# A nanobody against calmodulin from Anaeramoeba ignava

The surface covered by this nanobody was a largely hydrophobic stretch of helices, edged by loops and acidic side chains, on the calcium-sensing protein calmodulin from *Anaeramoeba ignava*. All structures and binding effects described here were computed, and none was measured.

Target sequence: MAMNEQEIKAAFDMIDTDGNGTLDKQEFTNFCKQIGESISDFEIDLMMKLADKNNDGVISYSEFKKMIVEDHSAPTEDDLKKIFEAFDLDGNGKIDKNEMMQIANYFGEPITEQQVDEILAEHDTDKSGGLEFNEFKNMMLK

Starting nanobody sequence: DVQLQESGGGLVQAGGSLRLSCAASGSNLSIGIVGWWRQAPGKEREFVARIVFSGLRLLADSVKGRFTISIDSAENTLALQMNRLKPEDTAVYYCFANSGREYWGQGTQVTVSS

Backbone model:
């Protein structure tokens, strides 16, 4: 049976505990912690950033609906910027091998350490062990 | 009310592949968290893979690079593609879902022979 809007609205209303018509970070975090201990604070923050298309710090019902129904195996370049910035904690403009594998797995790309090593060997001319945004983008967008 | 039904298990030679499927009725798999756990004889049930809100995926370290998890929202089914299977992947695989209340399937046996 295809997903229907009544189910999506019911889920939204359950998370929106103060009933103000938007989901803030605390409401979303509380729900994620309730439904799955495997869901990390980092993942929750990343989901919020990706869903919050207008960058107002909350998730509207329309953004929530898109988060559920859209195909996330095809991220946009703007999504990739948000992801890259979330992983580049020290602001050096690069992400390392372990971060690349984690991101690829998050979005359904079954990549191996050998494949990442090959990408780094091709693009990591200063042997820093990391990729800059353009190489990361090319890996994810193919 | 909510029912999860696994299929696709069986006996496979090491190095081979299997695709597990989980069909849901009474629940929308794209809302909340859905995933796979497995239990080998004499061991505790262990995490394999999950998707949150049809978005972010997580796979256990032991299966990264070999297993892929996906949702078909039109069919309301969850899939686990298992490649390069090893004897240590032998287990009963359980589908689970939680969007406020936790549900589990009956499990499907996967046996990997050397």
């Amino acid at each position: 049976m295809a997903m229907n809007e009544q189910e999506i609205k019911a889920a939204f209303d359950m998370i929106d505990t103060d009933g103000n018509g938007t989901l803030d970070k605390q409401e979303f975090t509380n729900f994620c912690k309730q439904i799955g201990e495997s869901i990390s604070d980092f993942e929750i923050d990343l989901m919020m950033k990706l869903a919050d298309k207008n960058n107002d710090g909350v998730i509207s019902y329309s953004e929530f609906k898109k988060m559920i129904v859209e195909d996330h195996s095809a991220p946009t370049e703007d999504d990739l910027k948000k992801i890259f910035e979330a992983f580049d904690l020290d602001g050096n403009g690069k992400i390392d091998k372990n971060e690349m594998m984690q991101i690829a797995n998050y979005f359904g790309e079954p990549i191996t350490e050998q494949q990442v090593d090959e990408i780094l060997a091709e693009h990591d001319t200063d042997k820093s062990g990391g990729l800059e945004f353009n190489e990361f983008k090319n890996m994810m967008l193919k | 009310d909510v029912q999860l039904q696994e299929s696709g298990g069986g006996l496979v030679q090491a190095g081979g592949s299997l695709r597990l499927s989980c069909a849901a009725s009474g629940s929308n798999l794209s809302i909340g968290i859905v995933g796979w756990w497995r239990q080998a004889p004499g061991k505790e049930r262990e995490f394999v893979a999950r998707i949150v809100f049809s978005g972010l995926r997580l796979l256990a370290d032991s299966v990264k690079g070999r297993f892929t998890i996906s949702i078909d929202s039109a069919e309301n089914t969850l899939a686990l593609q298992m490649n390069r299977l090893k004897p240590e992947d032998t287990a009963v695989y359980y589908c689970f879902a939680n969007s406020g209340r936790e549900y589990w399937g009956q499990g499907t046996q996967v046996t990997v022979s050397s």

Numbering runs sequentially along each chain and follows no antibody scheme. Every replacement was made in the binder, and each candidate was built from and compared with the current lead, initially the starting design.

## The hydrophobic pocket and its surroundings

With F to Y at position 53 and G to K at position 100, affinity was estimated to be far lower than that of the current lead. Binder F53, in CDR2, had occupied a pocket formed by target F28, F31, F64, M67 and I68, while G100, in CDR3, only grazed target F31, Q34 and I35. The candidate could not be placed reliably. Burying a hydroxyl or crowding a charge against this oily surface could each be costly, but the two were not separated.

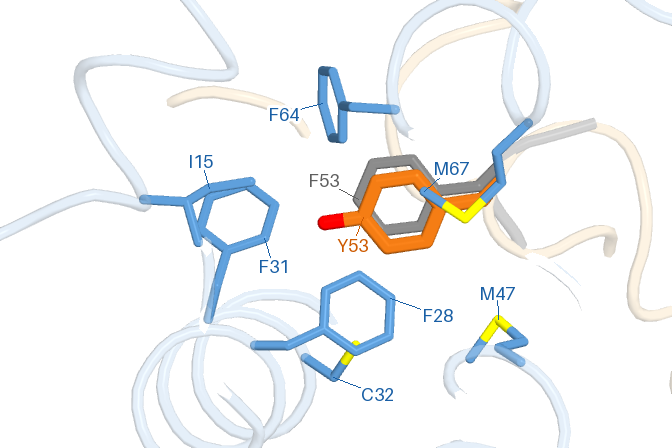
F to Y at position 53, laid onto the earlier design's pose near target F28, F31, F64 and M67, with the old side chain gray, the new one orange and target residues blue. Throughout, dashed lines are the polar contacts of just the one model drawn; the text counts only contacts that most of the models share.

I to Y at position 33, in CDR1, was predicted to leave the stability of the complex about unchanged. The tyrosine kept the isoleucine's contacts with target I35 and I39 and also reached G36, although binder F53 lost touch with target I68. The site apparently had room for a ring without rewarding it, and the lead stood.

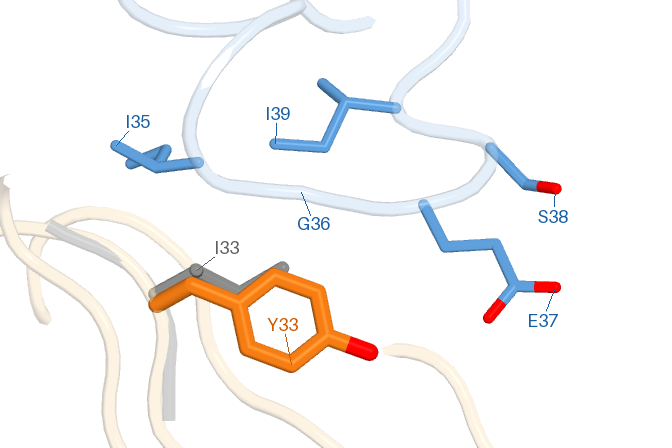
I to Y at position 33, with target I35, G36 and I39.

L to R at position 56 was evaluated for binding, and the prediction was strongly unfavorable. This CDR2 leucine had nestled among target E43, L46, M47, Y106 and F107. Arginine hydrogen-bonded to Y106 and touched M47 and H72, but gave up the others, and binder R57 lost its packing and backbone hydrogen bond with target Y106. The new polar contact seemed poor compensation for the leucine's fit.

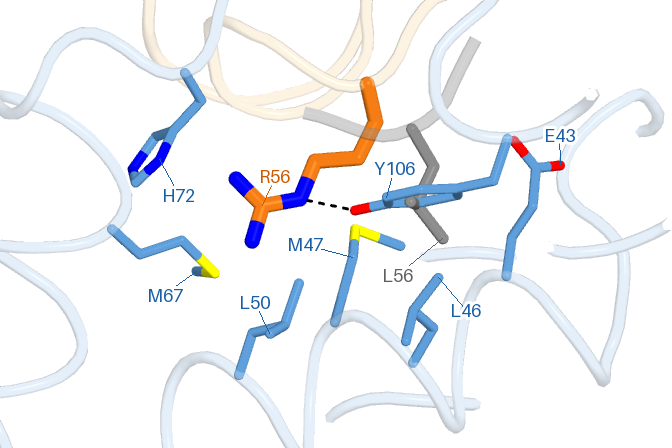
L to R at position 56, with target E43, L46, M47, H72 and Y106.

By the model's reckoning, I to Y at position 31 together with I to V at position 33 made a weaker binder than the current lead. Binder I31, in CDR1, had rested on target E7, I8, A11 and I68; tyrosine kept the last two but traded E7 and I8 for M3. The shorter valine held target I35 but no longer reached I39. Either loss could have mattered, and a new hydrogen bond from binder N28 to the backbone of target M1 did not rescue the candidate.

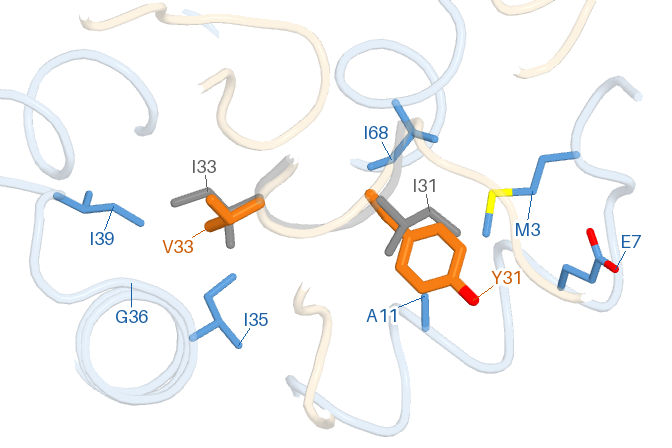
I to Y at position 31 and I to V at position 33, with target M3, E7, A11, I35, I39 and I68.

The candidate carrying I to S at position 31 was expected to bind much more weakly than the current lead. No trustworthy arrangement of the complex emerged. Serine is small and polar, so it probably could not supply the nonpolar bulk that isoleucine had set against target I8, A11 and I68.

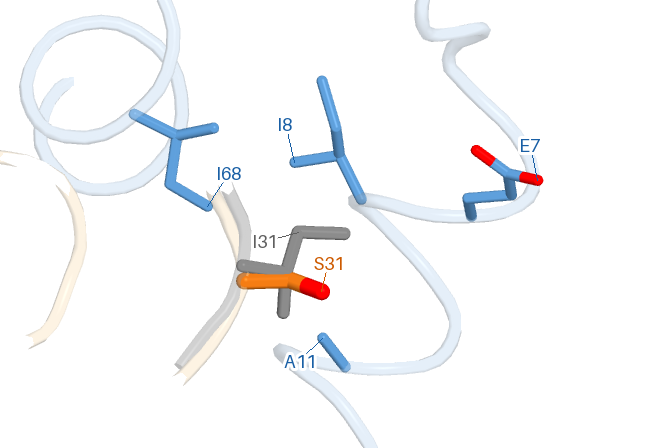
I to S at position 31, laid onto the earlier design's pose near target E7, I8, A11 and I68.

## Polar contacts of CDR2 and CDR3

For R to P at position 50 with S to I at position 54, estimated affinity fell far below that of the current lead. In CDR2, R50 had formed a salt bridge with target E43 and hydrogen bonds with S38, while binder S54 bonded to the backbone of target I68. Neither new side chain can make such bonds, and proline may also distort the backbone. The binding geometry was too uncertain to apportion the loss.

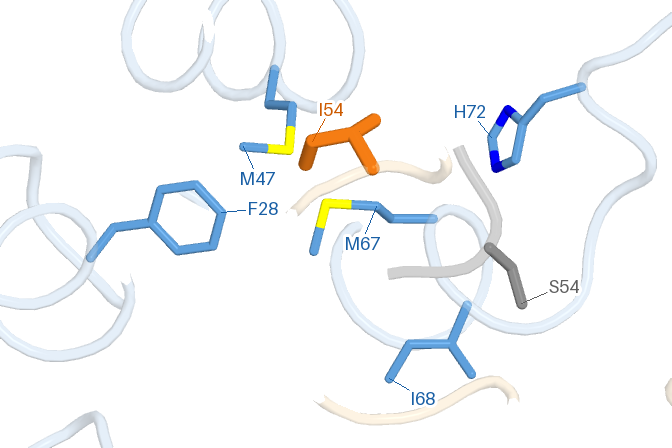
S to I at position 54, laid onto the earlier design's pose near target M67, I68 and H72.

R to K at position 50, paired with N to H at position 98, was predicted to destabilize the complex severely. Lysine retained the charge facing target E43, though with fewer hydrogen-bond donors. Histidine put a ring where the CDR3 asparagine had leaned on target I35 and bonded to its backbone. Without a dependable model of the complex, the cause remained open.

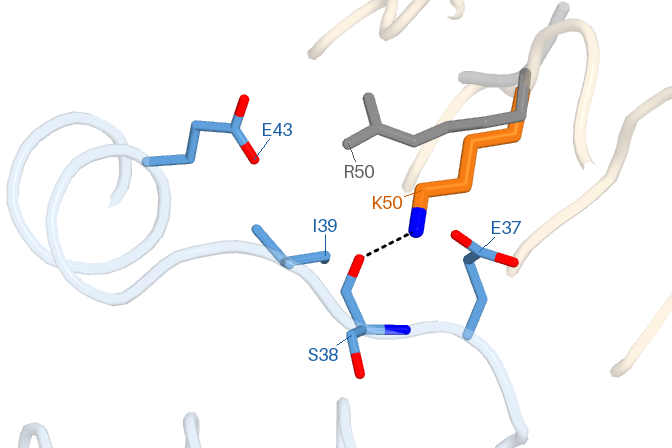
R to K at position 50, with target S38, I39 and E43.

## CDR1 and its partners in CDR2

When S to G at position 30 was evaluated for binding, the computed verdict was favorable. Both residues merely brushed target M3 and I68, but the backbone of binder N28 gained a hydrogen bond to target E7. Glycine permits backbone angles that other residues resist, which may have let CDR1 settle more comfortably. This candidate became the current lead.

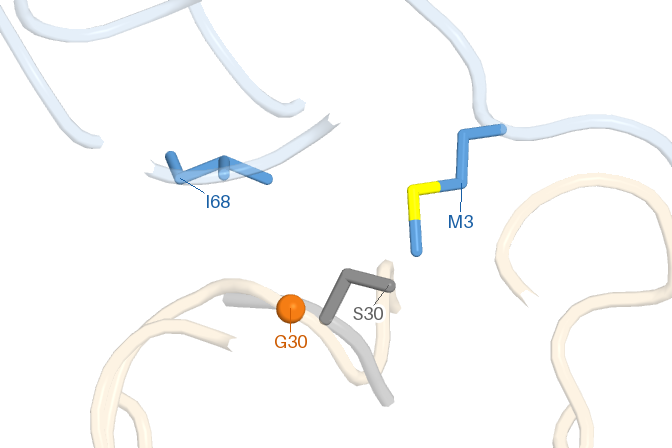
S to G at position 30, with target M3 and I68.

In the model's estimation, I to L at position 33 plus S to N at position 54 gave a stronger binder than the current lead. Leucine lay against target I35 and I39 as isoleucine had. Asparagine, like serine in the lead, touched target I68 and hydrogen-bonded to its backbone. These unchanged contacts did not explain the gain, nor could either replacement be credited alone. Both were carried forward, along with G30.

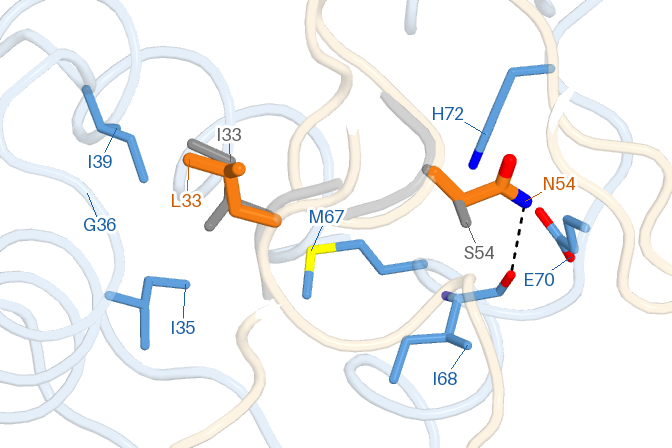
S to N at position 54 and I to L at position 33, with target I35, I39, M67 and I68.

With N to V at position 28, the candidate was expected to bind about as strongly as the current lead. Valine rested against target E7 in place of the earlier backbone hydrogen bond. The exchange appeared roughly even, and N28 was retained.

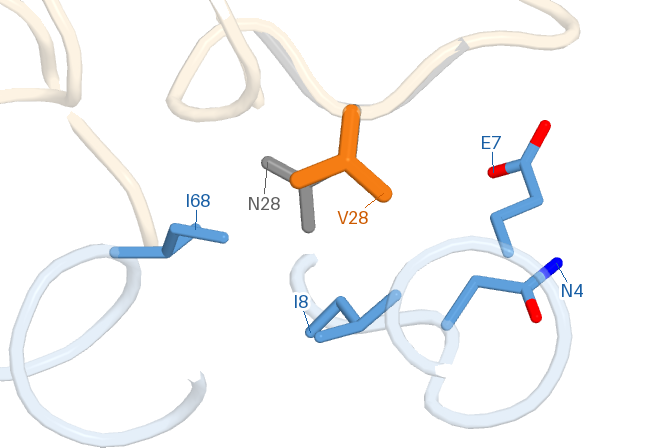
N to V at position 28, with target N4, E7 and I8.

The affinity of the candidate with S to D at position 27 and V to S at position 52 was estimated to be far lower than the current lead's. Binder S27 had only skimmed target E7, whereas V52, in CDR2, sat against target I39 and M47. The complex could not be modelled with confidence. Aspartate might have repelled E7, and serine would have removed nonpolar packing, so either could have been responsible.

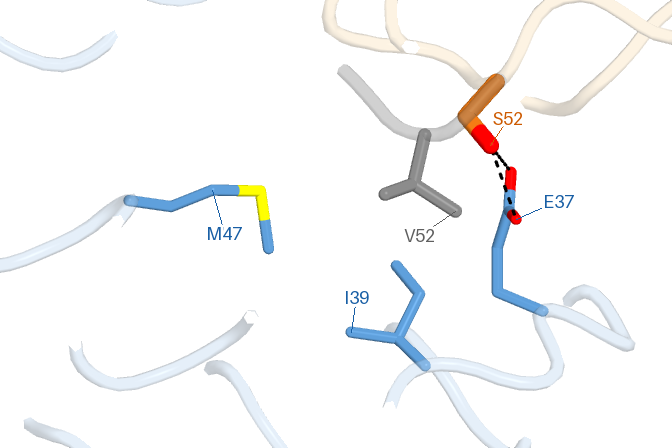
V to S at position 52, with target E37, I39 and M47.

I to L at position 31 with F to L at position 53 left the predicted stability of the complex essentially unchanged. L31 preserved the isoleucine's contacts and added target F64. L53 kept target F28, F31 and M67, exchanging M47 and F64 for I35 and I68, and binder N54 gained a hydrogen bond to the backbone of target E70. An aromatic ring thus seemed dispensable, at least when L31 could cover F64. Neither replacement was adopted.

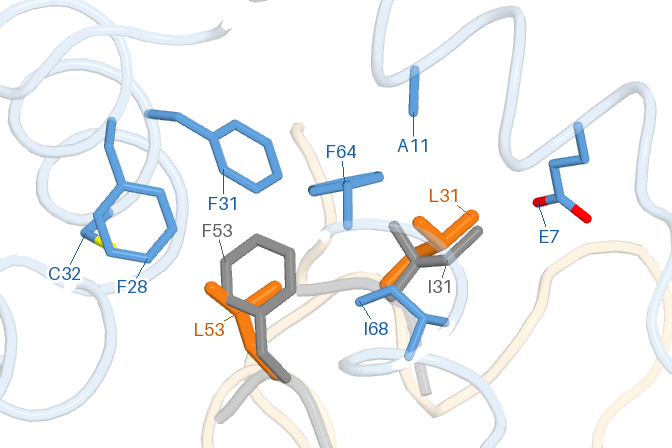
F to L at position 53 and I to L at position 31, with target A11, F28, F31, F64 and I68.

## The CDR2 face and its flanking loops

R to K at position 50 and L to I at position 56 were evaluated together, and the predicted effect on binding was strongly unfavorable. Lysine kept the salt bridge to target E43 and bonded to the backbone of S38. Isoleucine held target E43, M47 and Y106 but missed L46 and F107, while binder L33 slipped off target I39. Lost packing was a plausible cause, since isoleucine branches closer to the backbone than leucine, though lysine could not be cleared.

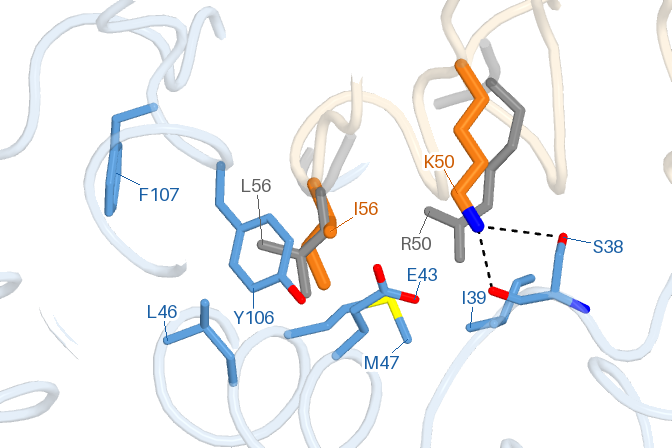
L to I at position 56 and R to K at position 50, with target S38, E43, L46, M47 and F107.

By the model's reckoning, F to V at position 53 produced a far weaker binder than the current lead. No convincing bound structure was obtained. Valine is hydrophobic but shorter than phenylalanine or leucine, and it probably could not reach deep enough toward target F28 and F31.

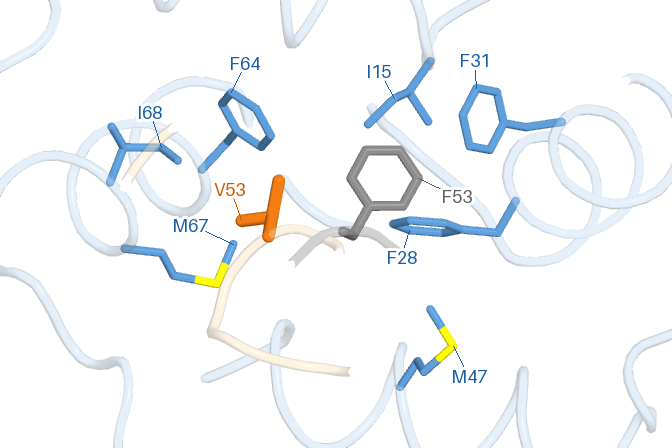
F to V at position 53, with target F28, F31, M47, F64 and M67.

The candidate with F to N at position 53 was expected to bind much more weakly than the current lead. Of the phenylalanine's partners in the target pocket, asparagine kept only M67, although binder N54 again bonded to the backbone of target E70. Since asparagine approaches leucine in size, the result suggested that the pocket needed nonpolar character as well as reach.

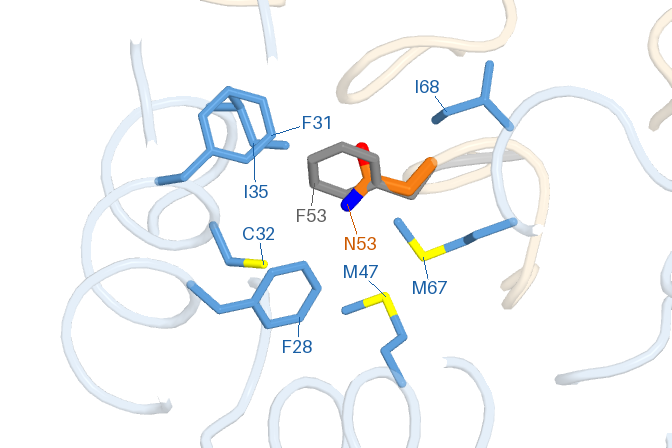
F to N at position 53, with target F28, F31, M47 and M67.

With R to V at position 50, affinity was estimated to be far below the current lead's. Valine lost the salt bridge to target E43 and made no lasting contact of its own. Binder L56 also lost target L46 and F107, and binder F53 exchanged target M47 for I15, while binder L58 moved against target E43. The arginine may therefore have helped to position CDR2 as well as pairing charges.

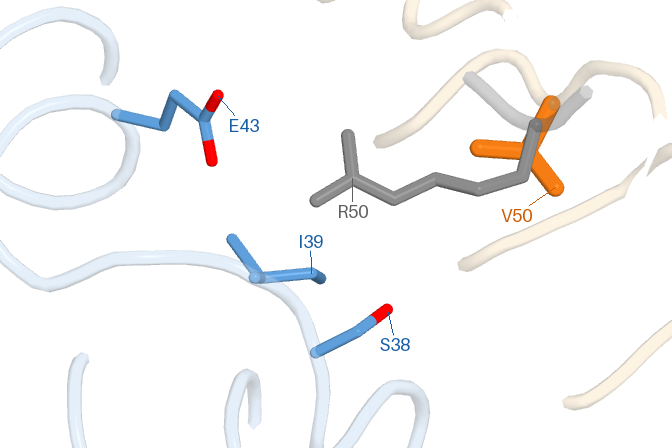
R to V at position 50, with target S38, I39 and E43.

N to G at position 28 combined with N to T at position 54 was predicted to destabilize the complex greatly. G28 lost the backbone hydrogen bond to target E7, and T54 lost both bonding and packing at target I68, only grazing M67 and H72. Binder I31 left target E7 and I8 for M3, and binder N76 met target M1. CDR1 appeared to have shifted, but the effect could not be assigned to one replacement.

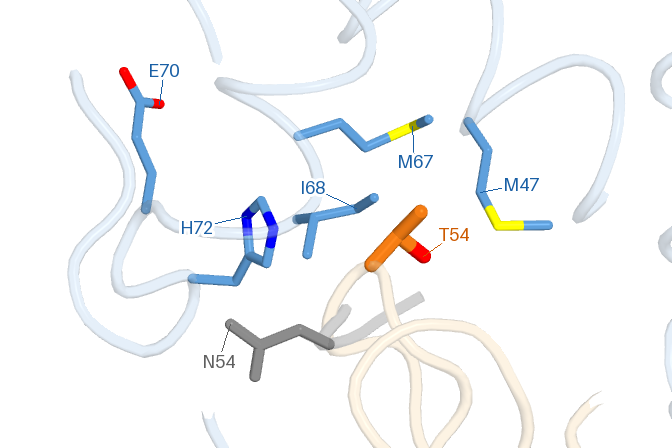
N to T at position 54, with target M67, I68 and H72.

L to I at position 56 with N to D at position 98 was evaluated, and the computed effect on binding was strongly unfavorable. The candidate found no reliable placement. Isoleucine may again have fitted poorly near target L46 and F107, while aspartate lacks the amide donor that probably bonded to the backbone of target I35. Neither was tested alone, and the lead stood.

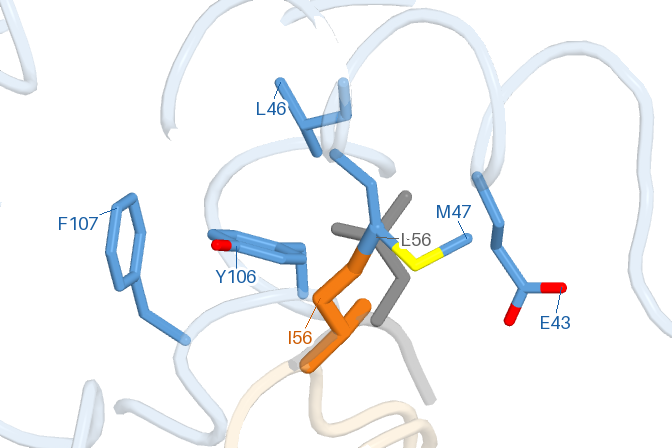
L to I at position 56, with target E43, L46, M47, Y106 and F107.

## The interface as a whole

The best design overall carried S to G at position 30, I to L at position 33 and S to N at position 54. It was predicted to bind far better than the starting design, and its interface was modelled with confidence.

Final nanobody sequence: DVQLQESGGGLVQAGGSLRLSCAASGSNLGIGLVGWWRQAPGKEREFVARIVFNGLRLLADSVKGRFTISIDSAENTLALQMNRLKPEDTAVYYCFANSGREYWGQGTQVTVSS

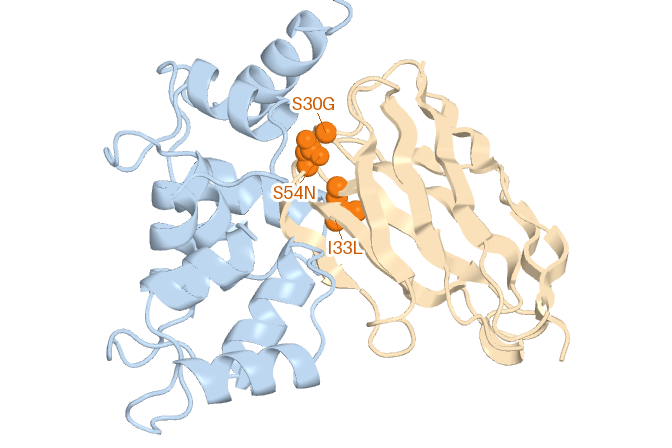
The whole final complex, with the target pale blue, the binder pale orange and side chains that differ from the start as orange spheres.

The predictions favored substantial nonpolar side chains at the core: phenylalanine at binder position 53, in the pocket around target F28 and F31, and isoleucine at 31, against target I8, A11 and I68. Leucine at both together was tolerated. They also favored leucine at 56, spanning target L46, M47, Y106 and F107, and arginine at 50, paired with target E43. Glycine was preferred at 30, whereas positions 28 and 33 allowed some variety.

With evidence only from paired replacements, the predictions supported L33 together with N54, and keeping V52 against target I39 and M47 and N98 beside target I35. They argued against small or polar residues at binder positions 31 and 53, arginine at 56 and loss of the charge at 50. Even conservative exchanges called for caution, since every candidate with lysine at 50 or isoleucine at 56 was predicted to bind far more weakly.